# A nanobody against an ArnR1-like winged helix-turn-helix protein

Our target is an ArnR1-like winged helix-turn-helix domain-containing protein, and the sequence we use may be a single domain of it.

Target sequence: MSGYIKERGENLNLKGRLKKRRSRAEIIVDILLAAMEEAKKTQIVYKANLNFRRVKKYLPYLEEKGLIVNTGSEYKTTEKGKQFLRVYQRMDEQLK

The site combines helical surfaces with loops near the target's N-terminus, and it is rich in charged side chains. Facing it is a nanobody of 124 residues.

Starting nanobody: QVQLVESGGGLVQPGGSLRLSCAASGFEFGFYGMNWVRQPPGKGLEWVSGITALGERTTYADSVEGRFTIIRDNDKKMVYLQMTSLKTEDTAVYYCAKDGPDSFEKGSVEYDHEGQGTQVTVSS

Backbone model:
């Protein structure tokens, strides 16, 4: 059974700190990564560190653009969404 | 589901070298950055090194920079940690961990205690 554990009360220093504010593109990327293996809306809120207000804005937009699909009670990143992720990652890794 | 299996640990003298391996399955490996974390005896987890999804950038904790090298092979879904000039302070259980999708916490790590990790012991 998969064990996803984000925080365990450990003194794990994750090399970095909280970003003060994410760009629209960064939020989209986080959502698409969160839904890579299918995810409920609540799971996307948790994994992408969002709130329900933001998720309610982004999910319909991403569906309209074909980057994510609603499969009933869950969302899954599409092949077009994966292509978006790869383009973003290539740019980000080169410029940072 | 995500599975990460670490191996390659062992007993080594100070100044020695080891190469750790991590076999990944159950997720789209090439879309995620990967990390090594470690837990020294009686202490909490500490981050050691990270590598981006495409492998073009690597990062290291100050305590290991210059001595450890993180490598990935996306075709084989493997992550490695090449360790050299080992010190007694490097004694720990080592785990590999996938980056989370949470860029807000930059470099957050999805840690799974159900993995055994691999023990590295550096002793005279």
């Amino acid at each position: 059974m998969s064990g996803y554990i984000k925080e365990r009360g450990e003194n794990l220093n994750l090399k970095g700190r909280l970003k003060k504010r994410r760009s629209r593109a960064e939020i989209i990327v986080d959502i698409l990564l969160a839904a890579m293996e299918e995810a409920k809306k609540t799971q996307i809120v948790y994994k992408a560190n969002l709130n329900f207000r933001r998720v309610k804005k982004y999910l319909p937009y991403l569906e309209e653009k074909g980057l994510i699909v609603n499969t009933g009670s869950e969302y899954k990143t599409t092949e077009k969404g994966k292509q978006f992720l790869r383009v973003y990652q290539r740019m980000d890794e080169q410029l940072k | 589901q995500v599975q990460l299996v670490e191996s390659g640990g062992g007993l080594v003298q100070p100044g020695g070298s080891l190469r750790l391996s991590c076999a990944a399955s159950g997720f789209e490996f090439g879309f995620y950055g990967m990390n090594w974390v470690r837990q020294p005896p009686g202490k909490g987890l500490e981050w050691v090194s990270g590598i981006t999804a495409l492998g073009e950038r690597t990062t290291y904790a100050d305590s290991v920079e210059g001595r450890f090298t993180i490598i990935r092979d996306n075709d084989k879904k493997m992550v490695y940690l090449q360790m050299t000039s080992l010190k007694t302070e490097d004694t720990a259980v080592y785990y590999c961990a996938k980056d989370g999708p949470d860029s807000f916490e930059k470099g957050s790590v999805e840690y799974d205690h159900e993995g055994q990790g691999t023990q590295v012991t550096v002793s005279s």

Residues are numbered sequentially along each chain, without an antibody numbering scheme. Nobody has measured binding here: every structure and outcome comes from a structure prediction model. Each trial edits the current lead, meaning the best design so far, and is compared with it. The edits fall in or near the nanobody's three binding loops, CDR1, CDR2 and CDR3.

## The target's basic loop and the edges of the site

Trial 1 is Thr52→Ser + Phe104→Pro, and the predicted effect is strongly negative. In the starting design, Thr52 of CDR2 rests against the target's Glu93 and hydrogen-bonds to it, while Phe104 of CDR3 lies against the target's Lys19, Arg22 and Asn49. The variant cannot be placed reliably on the target. Serine lacks a methyl group, and proline removes the aromatic ring and constrains the backbone, so either could be responsible.

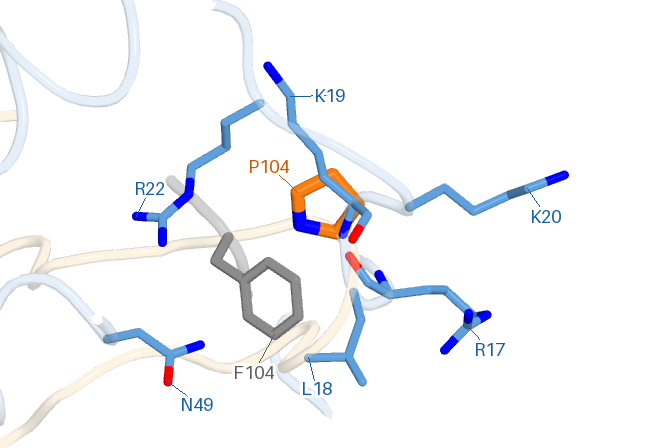
Phe104→Pro is overlaid on the earlier pose, with the old side chain gray, the new one orange, and target residues, including Lys19, Arg22 and Asn49, blue. The close-ups each come from a single predicted structure, whose polar contacts are dashed; the text follows the consensus of the predictions, so the two can differ.

Trial 2, Phe27→Lys + Arg57→Phe, is predicted to bind far worse. Phe27 in CDR1 only grazes the target's Glu37. Arg57 in CDR2 does more, forming a salt bridge and a hydrogen bond with the target's Asp92 and leaning on its Lys96. Phenylalanine can make neither polar interaction, but with two edits and no dependable pose, we cannot divide the blame.

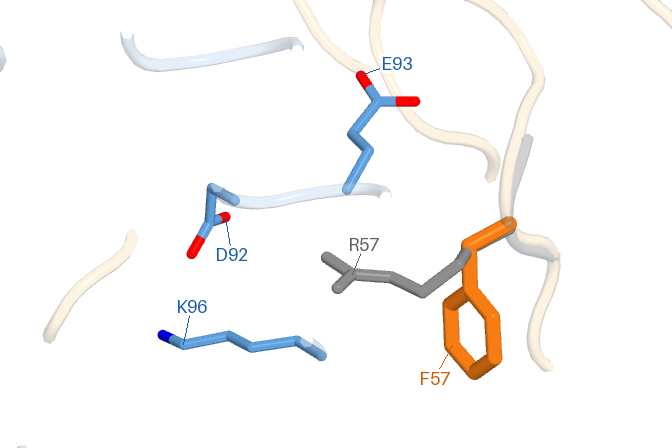
Arg57→Phe is overlaid on the earlier pose beside the target's Asp92, Glu93 and Lys96.

Trial 3 makes Phe104→Ser alone and gives a large predicted loss. No convincing complex emerges. In this starting arrangement of CDR3, the ring probably matters because it covers the hydrocarbon stems of the target's Lys19 and Arg22. Even charged residues offer some nonpolar surface.

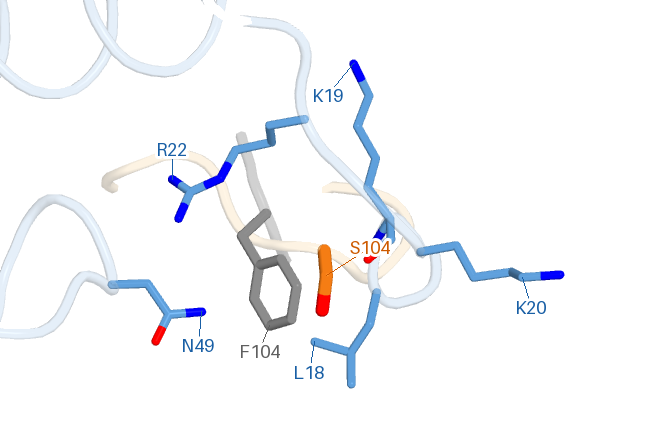
Phe104→Ser is placed on the earlier pose among the target's Lys19, Arg22 and Asn49.

With Phe27→Tyr, in trial 4, predicted binding is weaker. Tyrosine adds a hydroxyl and brushes the target's Glu37 just as phenylalanine does, so the local contacts don't explain the result. Farther away, the binder's Phe104 loses contact with the target's Arg22.

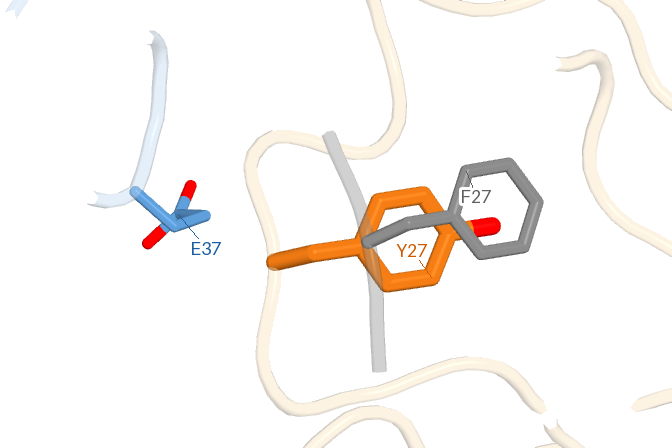
Phe27→Tyr appears next to the target's Glu37.

## The helical face

Trial 5 is Pro101→Arg, which leaves predicted binding about the same. This CDR3 proline sits against the target's Leu33, Ala34 and Lys47, whereas arginine only skims that area and the nearby Asp30. The pose shifts, and the binder gives up contacts from Trp47 to the target's Lys15 and from Phe104 to its Arg22. However, the binder's Glu56 also moves away from the like-charged target Glu93, so these changes may offset one another. The edit is not kept.

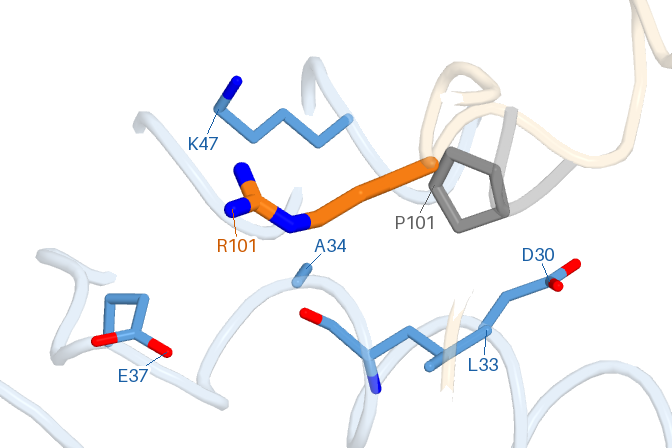
Pro101→Arg is shown with the target's Asp30, Leu33, Ala34 and Lys47.

For trial 6, Phe31→Ile + Asp102→Ser, predicted binding is much weaker. Phe31 of CDR1 nestles among the target's Met36, Lys82, Leu85 and Arg86, and its backbone hydrogen-bonds to the target's Gln89. Asp102 of CDR3 lies near the target's Asp30, so removing its charge might seem helpful. Yet the variant has no reliable pose. Losing the flat ring is a plausible cause, though the pair doesn't isolate it.

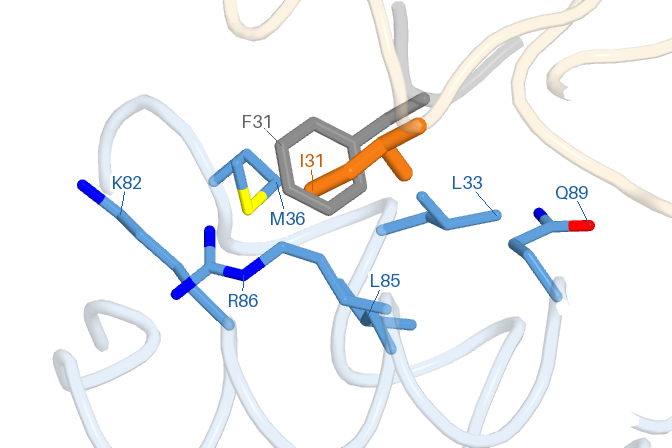
Phe31→Ile is surrounded by the target's Met36, Lys82, Leu85 and Arg86.

Trial 7 tries Phe31→Trp, and the predicted loss is large. Tryptophan is still aromatic, but the model can no longer settle on a complex. The likely reading is that the hollow around the target's Met36 and Leu85 suits a single ring and has little room for a fused pair.

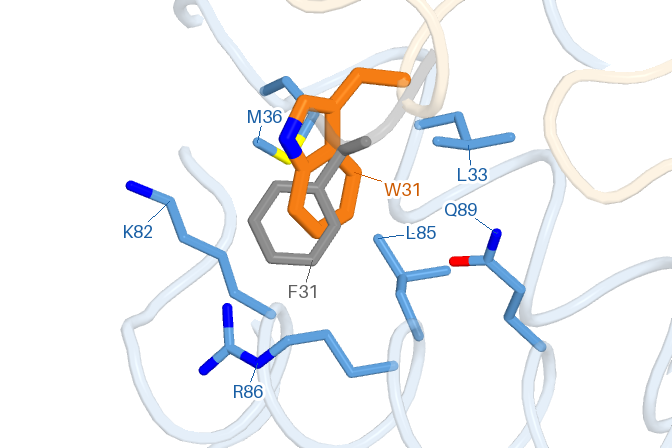
Phe31→Trp is shown among the target's Leu33, Met36, Lys82, Leu85 and Arg86.

Leu54→Ile, trial 8, has a sharply negative predicted effect. Leu54 of CDR2 lies along a target helix, touching Arg86, Gln89, Arg90 and Glu93, with a backbone hydrogen bond to that glutamate. The isoleucine variant finds no trustworthy placement. The two side chains are equal in size, which points to shape: branching next to the backbone may disturb the loop's fit.

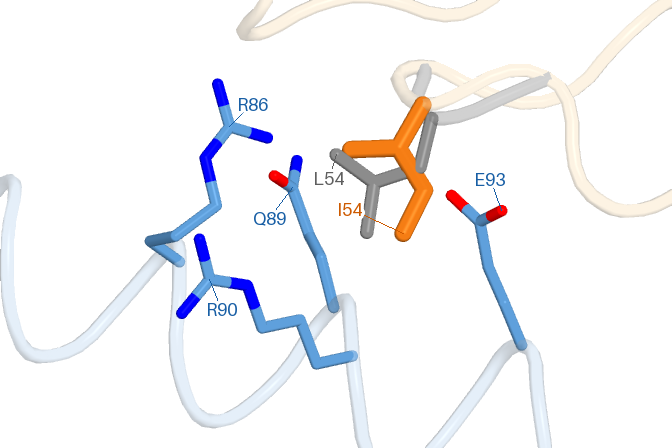
Leu54→Ile is overlaid on the earlier pose against the target's Arg86, Gln89, Arg90 and Glu93.

Trial 9 pairs Glu56→Asn + Arg57→Lys and is predicted to bind much worse. Glu56 hydrogen-bonds through its backbone to the target's Glu93, despite their like charges. Asparagine would remove that repulsion, and lysine would keep a positive charge for the target's Asp92, yet the pose becomes uncertain. Lysine may fail to reproduce arginine's hydrogen-bonding geometry, but either edit could be at fault.

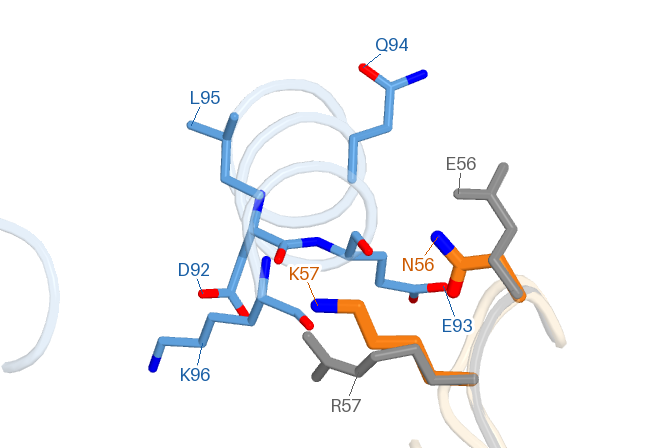
Glu56→Asn + Arg57→Lys are placed on the earlier pose near the target's Asp92, Glu93 and Lys96.

## The N-terminal loop and the helix margins

In trial 10, Val109→Asp brings a large predicted loss. Val109 of CDR3 makes a hydrophobic contact with Leu14 in the target's N-terminal loop, and with aspartate there is no credible pose. A carboxylate is costly to pull out of water beside a leucine, which could account for this.

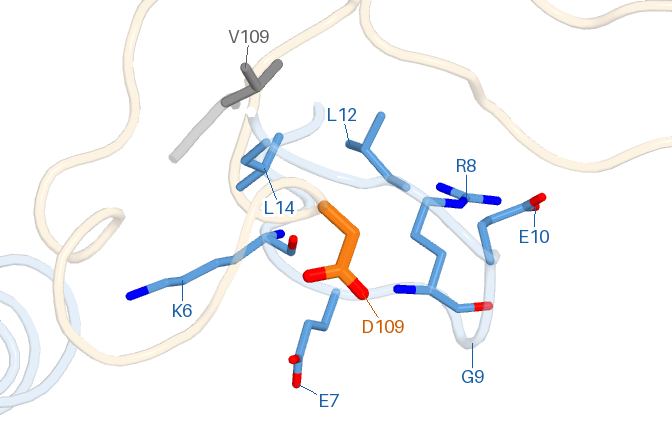
Val109→Asp is overlaid on the earlier pose beside target residues including Glu7, Leu12 and Leu14.

Trial 11, Glu28→Val, makes predicted binding far weaker. Glu28 of CDR1 forms a salt bridge with the target's Lys82, rests against that lysine and the target's Met36, and makes a backbone hydrogen bond to its Glu37. Valine has neither the charge nor the reach, which may be why the variant cannot be docked with confidence.

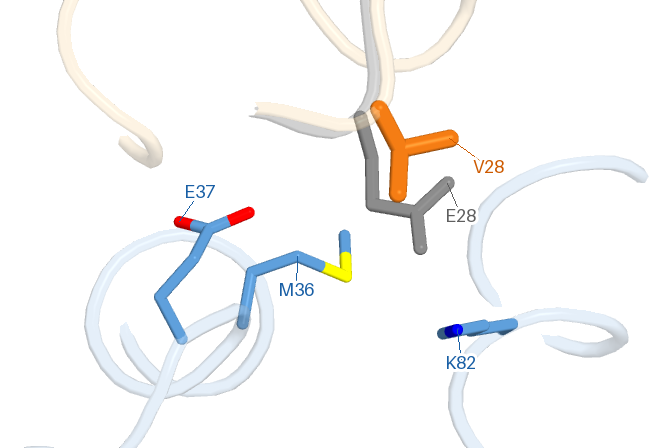
Glu28→Val is placed on the earlier pose with the target's Met36, Glu37 and Lys82.

Trial 12 is Ala53→Tyr + Glu110→Asp, with a strongly negative predicted effect. Ala53 belongs to the stretch of CDR2 backbone that hydrogen-bonds to the target's Glu93, while Glu110 in CDR3 has no consistent partner. The variant's position is unresolved. A bulky tyrosine could crowd CDR2 away from the helix, although we cannot exclude an effect of the aspartate.

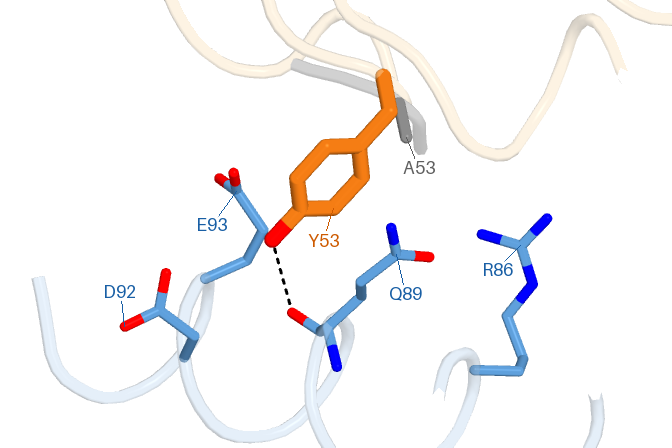
Ala53→Tyr faces the target's Arg86, Gln89, Asp92 and Glu93.

In trial 13, Ser108→Arg brings a predicted gain. The serine, in CDR3, lightly touches the target's Leu14, and the longer arginine just reaches its Tyr46. Elsewhere, the binder's Arg57 gains a hydrogen bond to the backbone of the target's Glu93, while the binder's Glu28 approaches the like-charged target Glu37. With so little direct contact, the benefit may be indirect. This variant becomes the current lead.

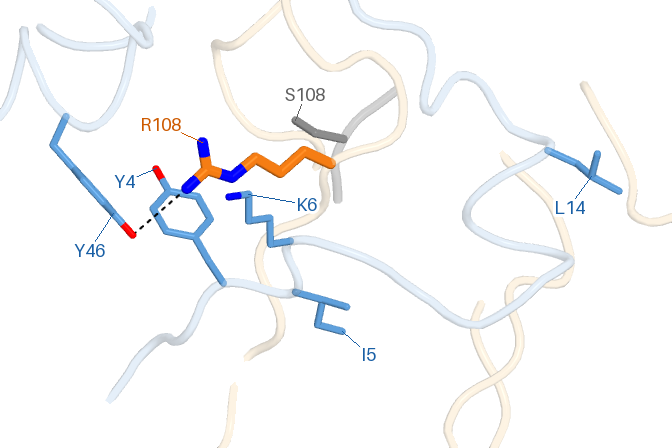
Ser108→Arg is shown with the target's Tyr4, Leu14 and Tyr46.

Trial 14 adds Arg57→Leu and is predicted to bind worse. In the current lead, Arg57 hydrogen-bonds to the target's backbone at Asp92 and Glu93 and lies against its Lys96. Leucine instead meets the target's Leu18, in a different pose altogether. Its side chain cannot donate hydrogen bonds, so perhaps arginine helps hold the nanobody's orientation. We keep Arg57.

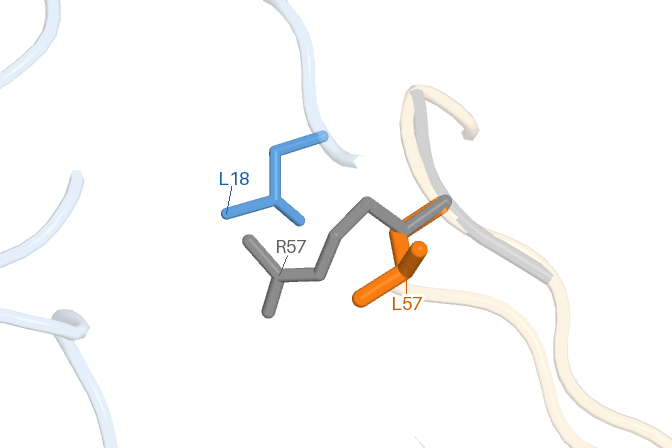
Arg57→Leu appears beside the target's Leu18, with the old binder overlaid on the new pose.

Phe27→Ala is trial 15, and predicted binding is far weaker. The ring has only a glancing contact with the target's Glu37, yet without it no reliable complex forms. Target contacts don't explain this. Since tyrosine also fares poorly, Phe27 may support the shape of CDR1 from within.

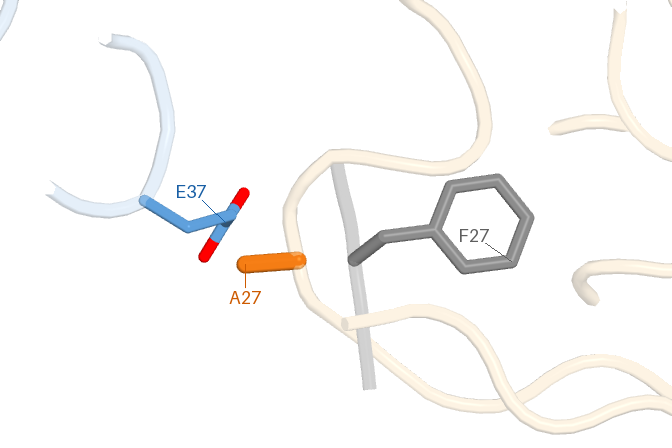
Phe27→Ala is overlaid on the earlier pose near the target's Glu37.

## CDR3 and the flank of CDR2

For trial 16, Glu105→Leu, the predicted effect is positive. Glu105 of CDR3 lies against the target's Lys19 and forms a salt bridge with it, whereas leucine settles against the target's Arg22. The binder's Arg108 gains a hydrogen bond to the backbone of the target's Tyr46. Meanwhile, its Ser103 loses hydrogen bonds to the target's Asp30, and its Phe104 leaves the target's Lys19. Salt bridges often contribute little when exposed to water, so the new packing and hydrogen bond may outweigh these losses. Leu105 joins Arg108 in the current lead.

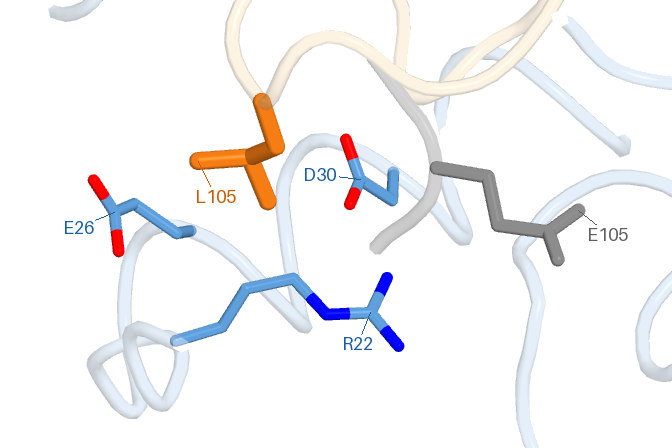
Glu105→Leu is shown with the target's Arg22, Glu26 and Asp30, with the old binder overlaid on the new pose.

Trial 17, Thr59→Asp, makes no appreciable predicted difference. Neither residue, on the flank of CDR2, keeps a steady contact with the target. The pose shifts and the binder's Glu110 gains a salt bridge to the target's Lys6, apparently without net benefit. The current lead stands.

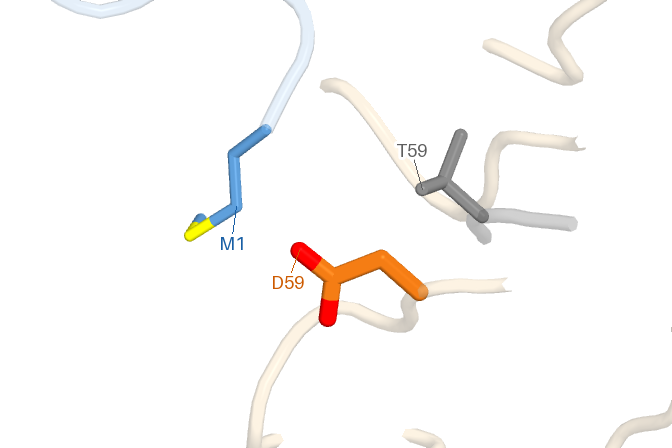
Thr59→Asp is shown with the target's Met1.

Trial 18 combines Pro101→Val + Phe104→Ser and is predicted to bind better. Valine retains proline's contacts with the target's Leu33, Ala34 and Lys47 while allowing the backbone more freedom. Phe104 by now only grazes the target's Asp92, and serine, in a shifted pose, sits against its Arg22. The binder's Asp102 gains a salt bridge to that arginine and a hydrogen bond to the target's Asn49, though it also nears the target's Asp30. In exchange, Leu105 leaves the target's Arg22, and Arg108 loses its bond to the target's Tyr46.

Recall that Phe104→Ser alone gives a large predicted loss in trial 3. Here the ring has already left its original partners, so removing it may cost little. We cannot credit either edit separately, and both are carried forward.

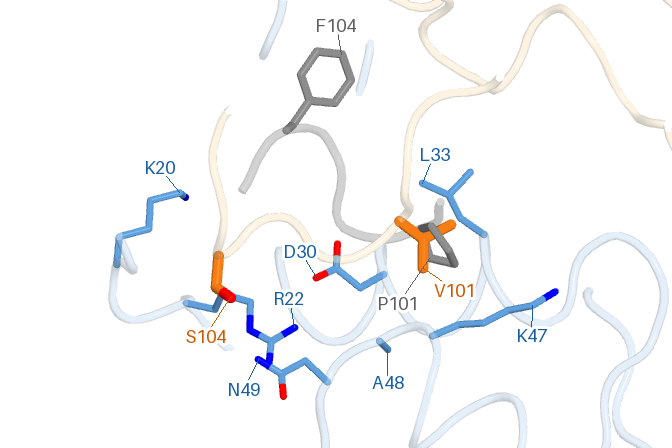
Pro101→Val + Phe104→Ser are shown with the target's Arg22, Asp30, Leu33, Lys47 and Asn49.

## The whole interface

The best design of the series carries Pro101→Val + Phe104→Ser + Glu105→Leu + Ser108→Arg, all in CDR3. It is predicted to bind far better than the start, and its interface is modelled with confidence.

Final nanobody: QVQLVESGGGLVQPGGSLRLSCAASGFEFGFYGMNWVRQPPGKGLEWVSGITALGERTTYADSVEGRFTIIRDNDKKMVYLQMTSLKTEDTAVYYCAKDGVDSSLKGRVEYDHEGQGTQVTVSS

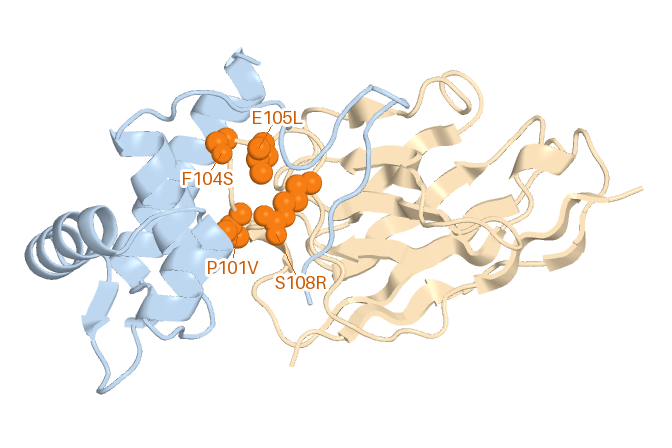
The final complex has the target in pale blue and the binder in pale orange, with orange spheres for side chains that differ from the start.

So what does this target want from a binder? In CDR1, the predictions favor phenylalanine at 31 to fill the hollow by the target's Met36 and Leu85, glutamate at 28 to pair with its Lys82, and phenylalanine at 27, probably as internal support. In CDR2, they favor leucine at 54 and arginine at 57, with Thr52 and the backbone of residues 53 to 56 gathered around the target's Glu93.

CDR3 appears more adaptable. The favored combination has a compact nonpolar residue at 101, aspartate at 102 and serine at 104 facing the target's Arg22, and Ser103 once again hydrogen-bonded to its Asp30. In the final model, the binder's Leu105, Arg108 and Val109 rest on the target's Arg17, Tyr4 and Ile5, respectively.

The predictions argue against a larger ring at 31, branching near the backbone at 54, a negative charge at 109, nonpolar replacements at 28 or 57, and trimming or hydroxylating the ring at 27. They also caution against shrinking Phe104 while it still lies against the target's basic loop.